User: How can a binder grip a helical surface where nonpolar patches lie among many charged side chains, mostly lysines? The target is a thiamine phosphate synthase/TenI domain-containing protein from Campylobacterales, and the design is a 65-residue minibinder.

Target sequence: MLKYQITDPKIYGDTVEKFAVSLDKTIKKYRADMVCFRDKISKNRFELSKLFLTICKKNKISKILINTDIYIAKKLKFDGVHLPSNKLTDIKKAKRYGLFVVASCHNKEEIRYAIKKKCDIITYSPIFNTPNKGKKKGLRDLKRVVNIHNIPTIALGGIVDDGYIKKIRTTKSIGFASIRYFTKGCLYD

Starting binder: MMTKEEKLIEKLNKLEEKVEKLAPGASKEGRKELSKLYAKIMVKLILEWMKEMDREELERERERD

Computed backbone of the complex, before any changes:
Amino acid sequence: MLKYQITDPKIYGDTVEKFAVSLDKTIKKYRADMVCFRDKISKNRFELSKLFLTICKKNKISKILINTDIYIAKKLKFDGVHLPSNKLTDIKKAKRYGLFVVASCHNKEEIRYAIKKKCDIITYSPIFNTPNKGKKKGLRDLKRVVNIHNIPTIALGGIVDDGYIKKIRTTKSIGFASIRYFTKGCLYD
Amino acid sequence: MMTKEEKLIEKLNKLEEKVEKLAPGASKEGRKELSKLYAKIMVKLILEWMKEMDREELERERERD
């Protein structure tokens, strides 16, 4: 099952030193297959993105992604980008730049659009209760979406321990994504 | 021929291997100190490389023919 780690400056820190330590420790503990730099708030975001890329390469991460920013992804040679649902019109541009594309999807219309634009992987969210993200989809809805649509799908939202992962294994989802799952037992020393 | 980035990554991996060789023979406290030392050196080396990359980018922008 594919493990997709997503960072958060509120948890990993937004200084070079704290972020580097947090990222290296969490990657070594969980050995994610894909890692996404997600930071919408830090003033030094560009500097942190360079640091993120280097640490991921050091740890031989298979797919190194950045959230939203296609131009940073191209400039610094990330493997790809993870586009939010309000930026799905950028899928074609990201593919033209040679980037691997993950797209956030919350309904069948967004999923069909991502498929039409040849997105590589979608996330379907929120599967479980997630603060400030509206109604959960639930496991039954995830099963239906993955069975109907012919695109690799990653479950996202509220996946915070192995109990949730066991539930997702009952579906044809290729993997799961999380912020908090990958910080457990690492970042609260 | 290795790029500067590849040389940095190789150096970091060799340093990590040295720490891993010392860790089994160390106390619990010693292993924590080795981990902190590795993290400090890793950050320092990456920052130095990032500064060099920025300097090279500025030189390309100045174009002296």
């Amino acid at each position: 099952m594919l493990k997709y780690q997503i960072t958060d400056p509120k948890i990993y820190g937004d200084t070079v030193e704290k972020f580097a330590v947090s990222l290296d420790k969490t990657i070594k503990k969980y050995r994610a297959d894909m890692v996404c730099f997600r930071d919408k708030i830090s003033k030094n975001r560009f500097e942190l993105s360079k640091l993120f890329l280097t640490i991921c390469k050091k740890n031989k991460i298979s797919k190194i992604l950045i959230n939203t920013d296609i131009y940073i992804a191209k400039k610094l040679k990330f493997d790809g980008v993870h586009l939010p649902s309000n930026k799905l019109t950028d899928i074609k541009k990201a593919k033209r730049y040679g980037l691997f594309v993950v797209a956030s999807c919350h309904n069948k219309e967004e999923i069909r659009y991502a498929i039409k634009k040849k997105c590589d992987i979608i996330t379907y969210s929120p599967i479980f209760n997630t603060p400030n993200k509206g109604k959960k989809k639930g496991l039954r809805d995830l099963k239906r979406v993955v069975n109907i649509h012919n695109i690799p799908t990653i479950a996202l939202g509220g996946i915070v321990d192995d109990g949730y992962i066991k539930k997702i294994r009952t579906t044809k989802s290729i993997g799961f994504a999380s912020i908090r799952y990958f910080t457990k037992g690492c970042l609260y020393d | 021929m290795m790029t500067k980035e590849e040389k940095l990554i190789e150096k970091l991996n060799k340093l990590e291997e040295k720490v891993e060789k010392l860790a089994p023979g160390a106390s619990k406290e010693g292993r924590k100190e080795l981990s902190k030392l590795y993290a400090k050196i890793m950050v320092k080396l990456i920052l130095e490389w990032m500064k060099e990359m920025d300097r090279e980018e500025l030189e390309r922008e100045r174009e002296r023919d």

Advisor: It has to bury nonpolar surface while leaving charged groups with water or a partner. All structures and outcomes here are computed predictions, not measurements. The starting binder is the first baseline.

User: How would you describe the impact of binder mutations N13->D, E16->A and Y38->K together?

Advisor: Strongly negative, most likely. In the baseline, E16 forms salt bridges with target K28 and K58, Y38 hydrogen-bonds to K58, and N13 grazes it. The variant has no reliable docked position, and no single mutation can be blamed.

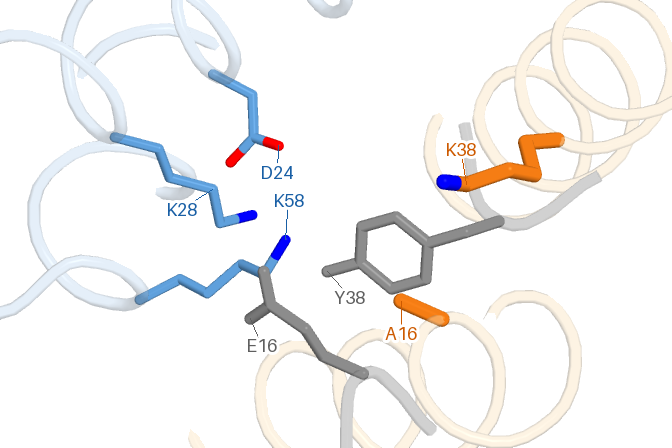
E16->A and Y38->K near target D24, K28 and K58, with old side chains gray, new ones orange and target residues blue. The close-ups each come from a single predicted structure, whose polar contacts are dashed; the description keeps to bonds found in a majority of the models.

User: Is the E5->K variant likely to gain or lose affinity?

Advisor: Likely to lose a great deal. E5, on the binder's first helix, makes a salt bridge with target K57. Lysine probably turns that attraction into repulsion, and the binder's placement becomes uncertain.

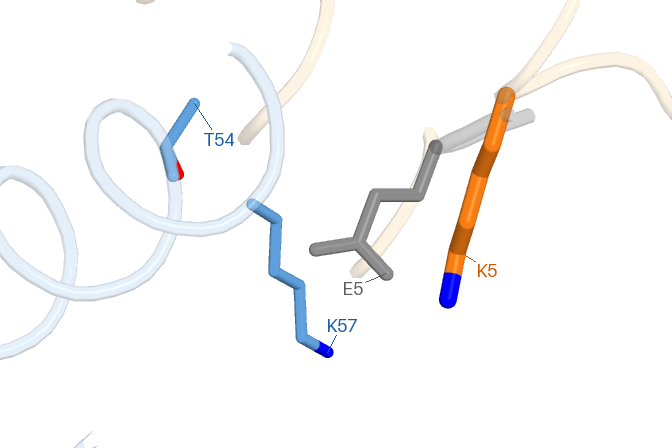
E5->K beside target T54 and K57.

User: Explain what M42->I does to binding.

Advisor: It is predicted to impair binding severely. M42, on the second helix, rests against target A20 and D24. Isoleucine gives no dependable complex, perhaps because its shorter, branched side chain cannot follow methionine's path.

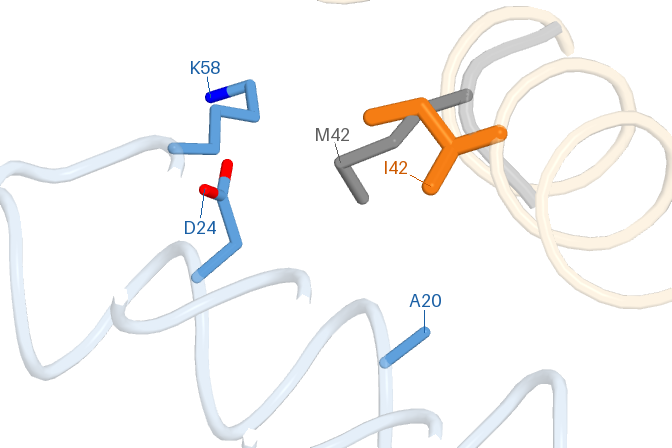
M42->I beside target A20, D24 and K58.

User: What is the impact of Y38->E, V43->K and D54->E?

Advisor: Very negative, most likely. The original residues contact target K58, E17 and K50, respectively. No trustworthy arrangement emerges with all three replaced, so their effects cannot be separated.

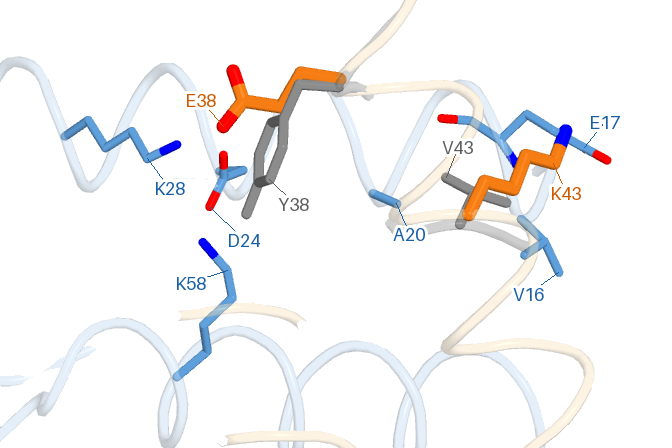
V43->K and Y38->E, overlaid on the baseline pose, near target E17, K28 and K58.

User: Does N13->E gain or lose affinity?

Advisor: Likely neither. N13 only brushes target K58, while the longer glutamate reaches target K60. That salt bridge brings no clear predicted benefit, possibly because water competes for both charges, so N13 stays.

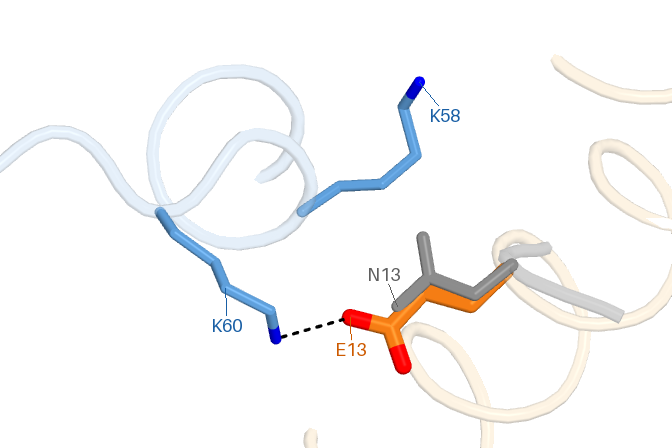
N13->E beside target K58 and K60.

User: What does A39->Y do to binding?

Advisor: It greatly enhances predicted binding and enters the baseline. Alanine on the second helix scarcely reaches target V21. Tyrosine lies against V21, D24 and K25 and hydrogen-bonds to D24, apparently filling unused space with a broad ring and a polar tip.

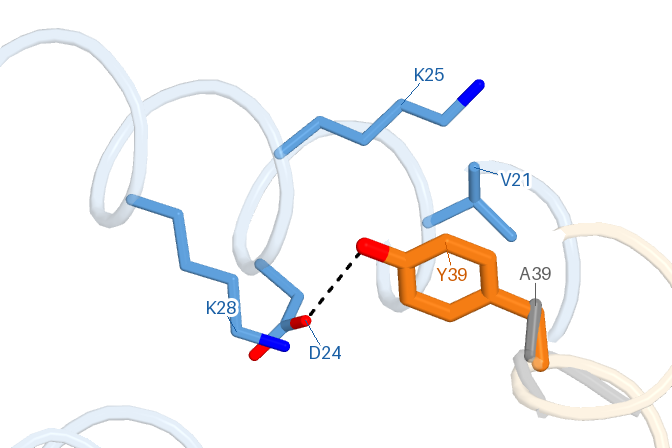
A39->Y beside target V21, D24, K25 and K28.

User: How would you describe the impact of Y38->Q, V43->R and L47->W?

Advisor: Sharply negative, most likely. These replace the hydrogen-bond partner of target K58 and enlarge the residues against target E17 and V16. Crowding is plausible, but the docking is too uncertain to show it.

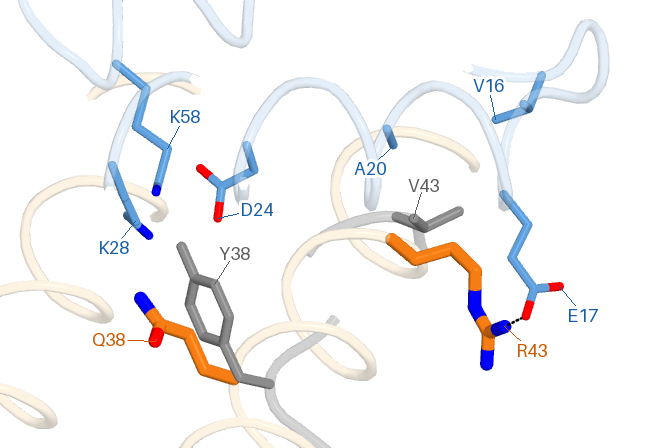
V43->R and Y38->Q near target V16, E17 and K58.

User: Assess whether Y39->N gains or loses affinity.

Advisor: It likely loses heavily, and no convincing complex forms in the prediction. Asparagine can hydrogen-bond, but is probably too small to replace tyrosine across target V21, D24 and K25.

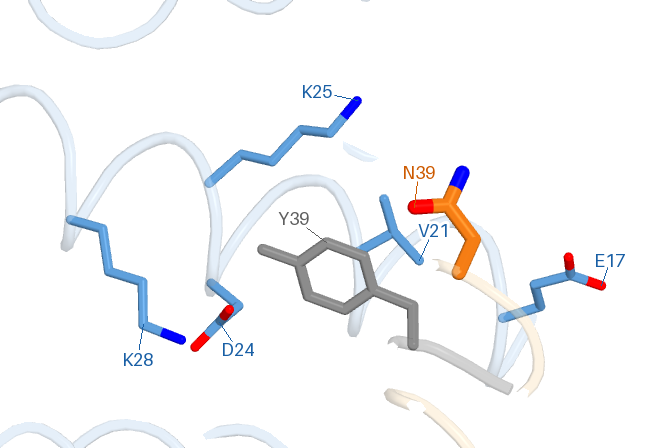
Y39->N near target V21, D24 and K25.

User: Explain what L8->T, V43->K and L47->M do.

Advisor: They are expected to impair binding badly. In the baseline, L8 skims target T54, V43 meets target E17 and L47 covers target V16. The variant cannot be placed reliably. Each variant with a charge at binder position 43 fares poorly, though always alongside other mutations.

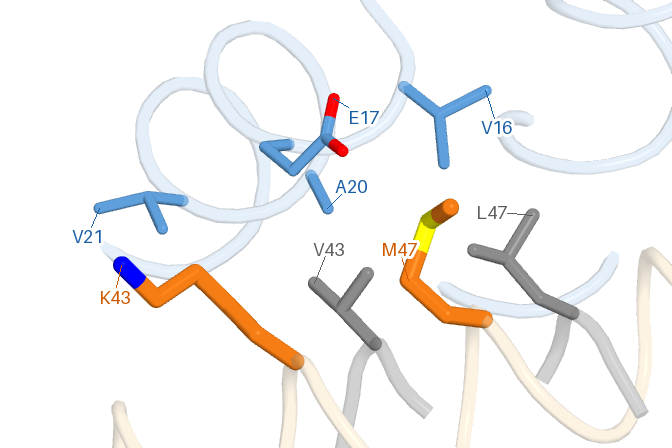
V43->K and L47->M near target V16, E17, A20 and V21.

User: What impact does Y39->R have?

Advisor: Negative, most likely. Arginine still lies against target V21 and K25 and replaces the hydrogen bond to target D24 with a salt bridge. A rigid, neutral ring may suit this lysine-flanked patch better than a flexible cation.

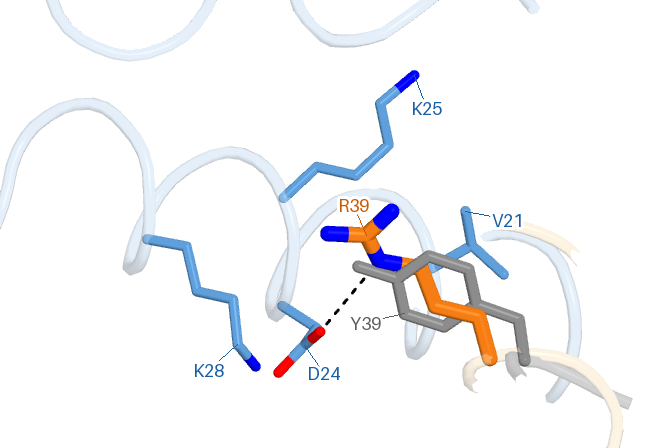
Y39->R beside target V21, D24, K25 and K28.

User: Would Y38->K alone gain or lose affinity?

Advisor: It likely loses affinity. The hydrogen bond to target K58 disappears, and the new lysine sits near target K28, where repulsion probably adds to the cost.

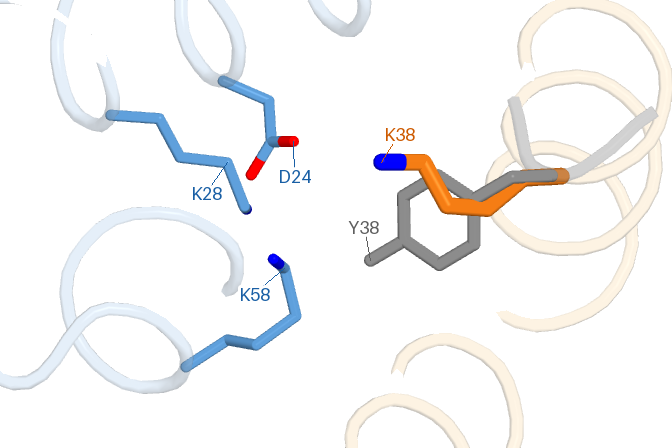
Y38->K beside target D24, K28 and K58.

User: What does I9->E do to binding?

Advisor: It greatly weakens predicted binding. Glutamate touches target K57 and K58 as isoleucine does, but the salt bridge from E5 to K57 goes, as does I46's contact with target T54. New contacts from binder L8 and M50 apparently do not compensate. This position may need nonpolar bulk against the lysines' carbon chains.

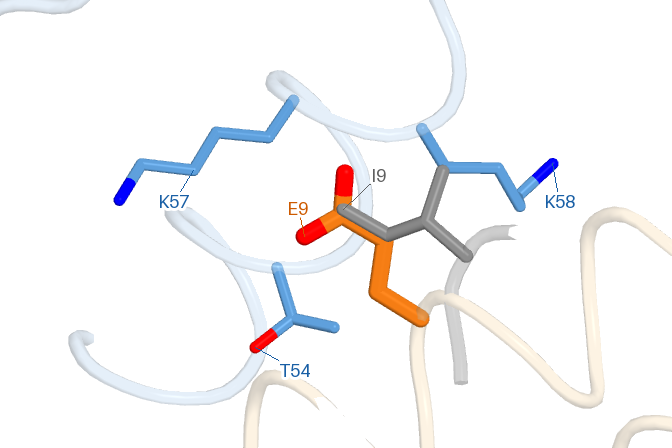
I9->E beside target T54, K57 and K58.

User: How would you describe the impact of E16->K?

Advisor: Strongly negative, most likely. The salt bridges to target K28 and K58 vanish, and lysine finds no stable partner. The binder shifts, perhaps through repulsion, bringing its W49 onto K58 and separating E5 from target K57.

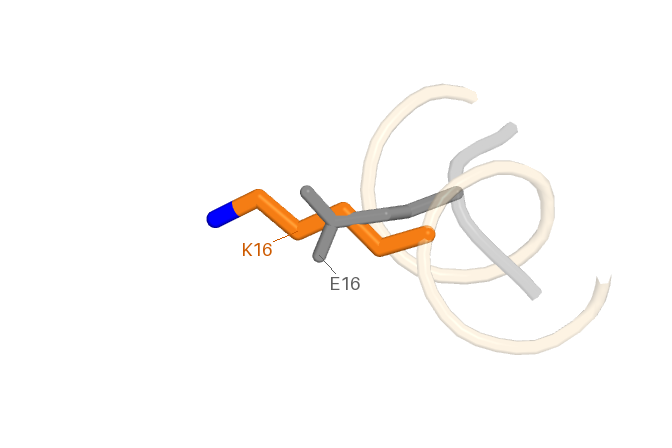
E16->K, with the old binder overlaid on the new pose and no target residue near enough to draw.

User: Assess the affinity of a variant with E5->D, E16->R and D54->N.

Advisor: It is likely to fall steeply. All three positions lose their salt bridges: D5 merely grazes target T54, R16 sits by the like-charged target K58, and N54 hardly reaches target E47. Nonpolar contacts also rearrange, and each mutation's share is unclear.

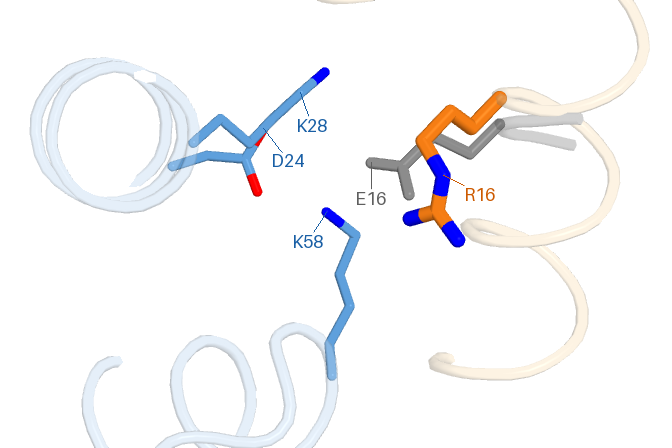
E16->R near target D24, K28 and K58.

User: Explain what M50->I does.

Advisor: It enhances modelled binding and joins the baseline. Methionine on the second helix touches target E47, K50 and L51, while isoleucine keeps K50 and L51. The contacts do not explain the gain, though a stiffer side chain may lose less freedom on binding.

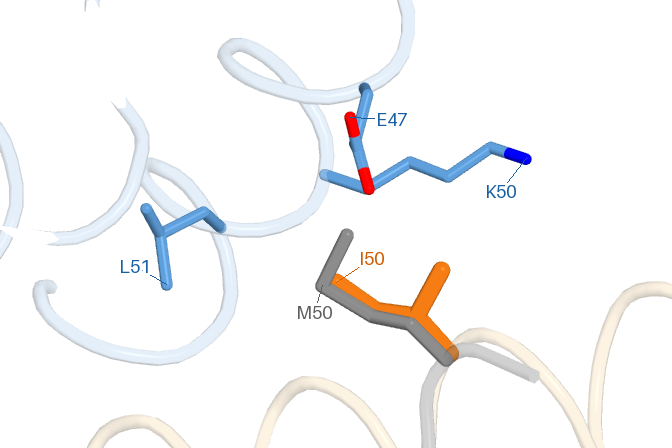
M50->I beside target E47, K50 and L51.

User: What is the impact of E5->Q, E16->Y and I50->S?

Advisor: Very negative, most likely. Q5 trades a salt bridge for hydrogen bonds to target T54 and K57, and Y16 leans on target K28 without pairing charges. S50 swaps nonpolar packing for hydrogen bonds to target E47 and K50. Together these seem poor substitutes.

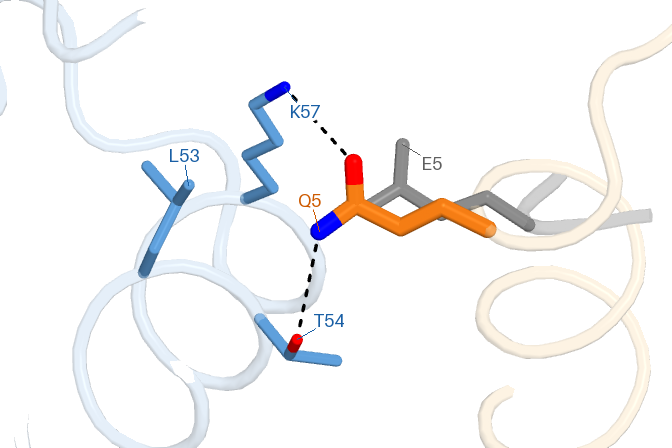
E5->Q near target L53, T54 and K57.

User: Do L12->I, V43->I and W49->F gain or lose affinity?

Advisor: They likely gain it, and all three enter the baseline. I12 retains the contact with target K58, and F49, like tryptophan, only skims target T54. I43 keeps target E17 and adds A20, while M42 leaves A20 and I50 leaves target L51. The fit may be better, but no mutation earns the credit alone.

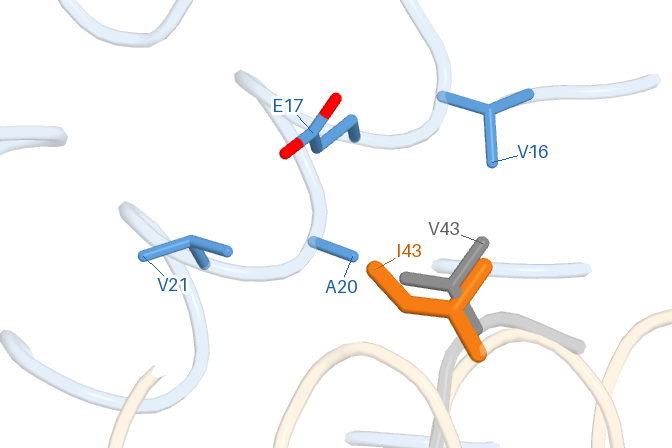
V43->I near target V16, E17, A20 and V21.

User: What does D54->Y do to binding?

Advisor: It is predicted to impair binding severely. Aspartate pairs with target K50 despite the nearby target E47, whereas tyrosine holds no lasting contact. Binder E5, F49 and M53 now engage K50, apparently without making up the loss.

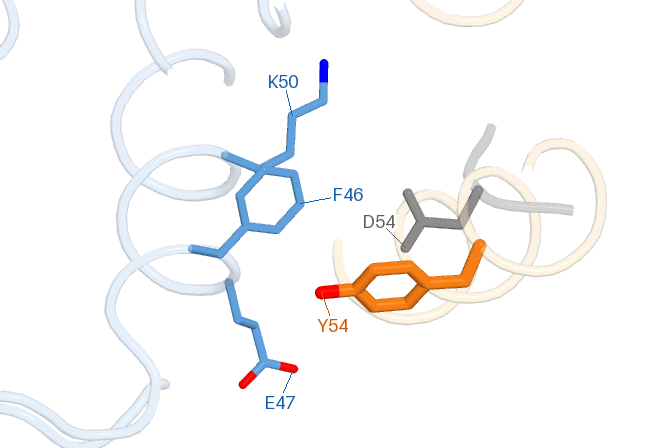
D54->Y near target F46, E47 and K50.

User: Which design comes out best?

Advisor: The one carrying L12->I, A39->Y, V43->I, W49->F and M50->I. It is predicted to bind far better than the start, with a confidently modelled interface.

Final binder: MMTKEEKLIEKINKLEEKVEKLAPGASKEGRKELSKLYYKIMIKLILEFIKEMDREELERERERD

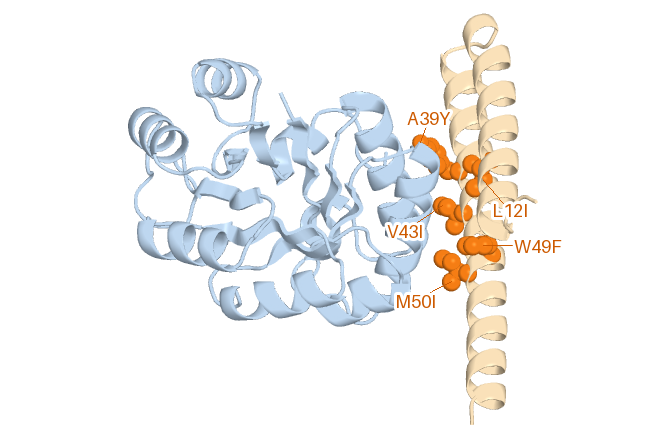
The final complex, with the target pale blue, the binder pale orange and mutated side chains as orange spheres.

User: What does this target want from a binder?

Advisor: The predictions favor nonpolar packing bordered by acids. On the first helix, I9 and I12 lie along target K58, with I9 also on K57. On the second, M42, I43, I46, L47 and I50 cover the target helices, and aromatic Y39 spans target V21, D24 and K25. Around them, E5 pairs with target K57, E16 with target K28 and K58, and D54 with target K50, while Y38 hydrogen-bonds to K58.

In the binder, the predictions argue against removing or reversing those acids, placing lysine at 38, putting glutamate at 9, swapping M42 for isoleucine, or giving up the ring at 39. Charge at 43 and serine at 50 also look unfavorable, though that evidence comes only from combined mutations.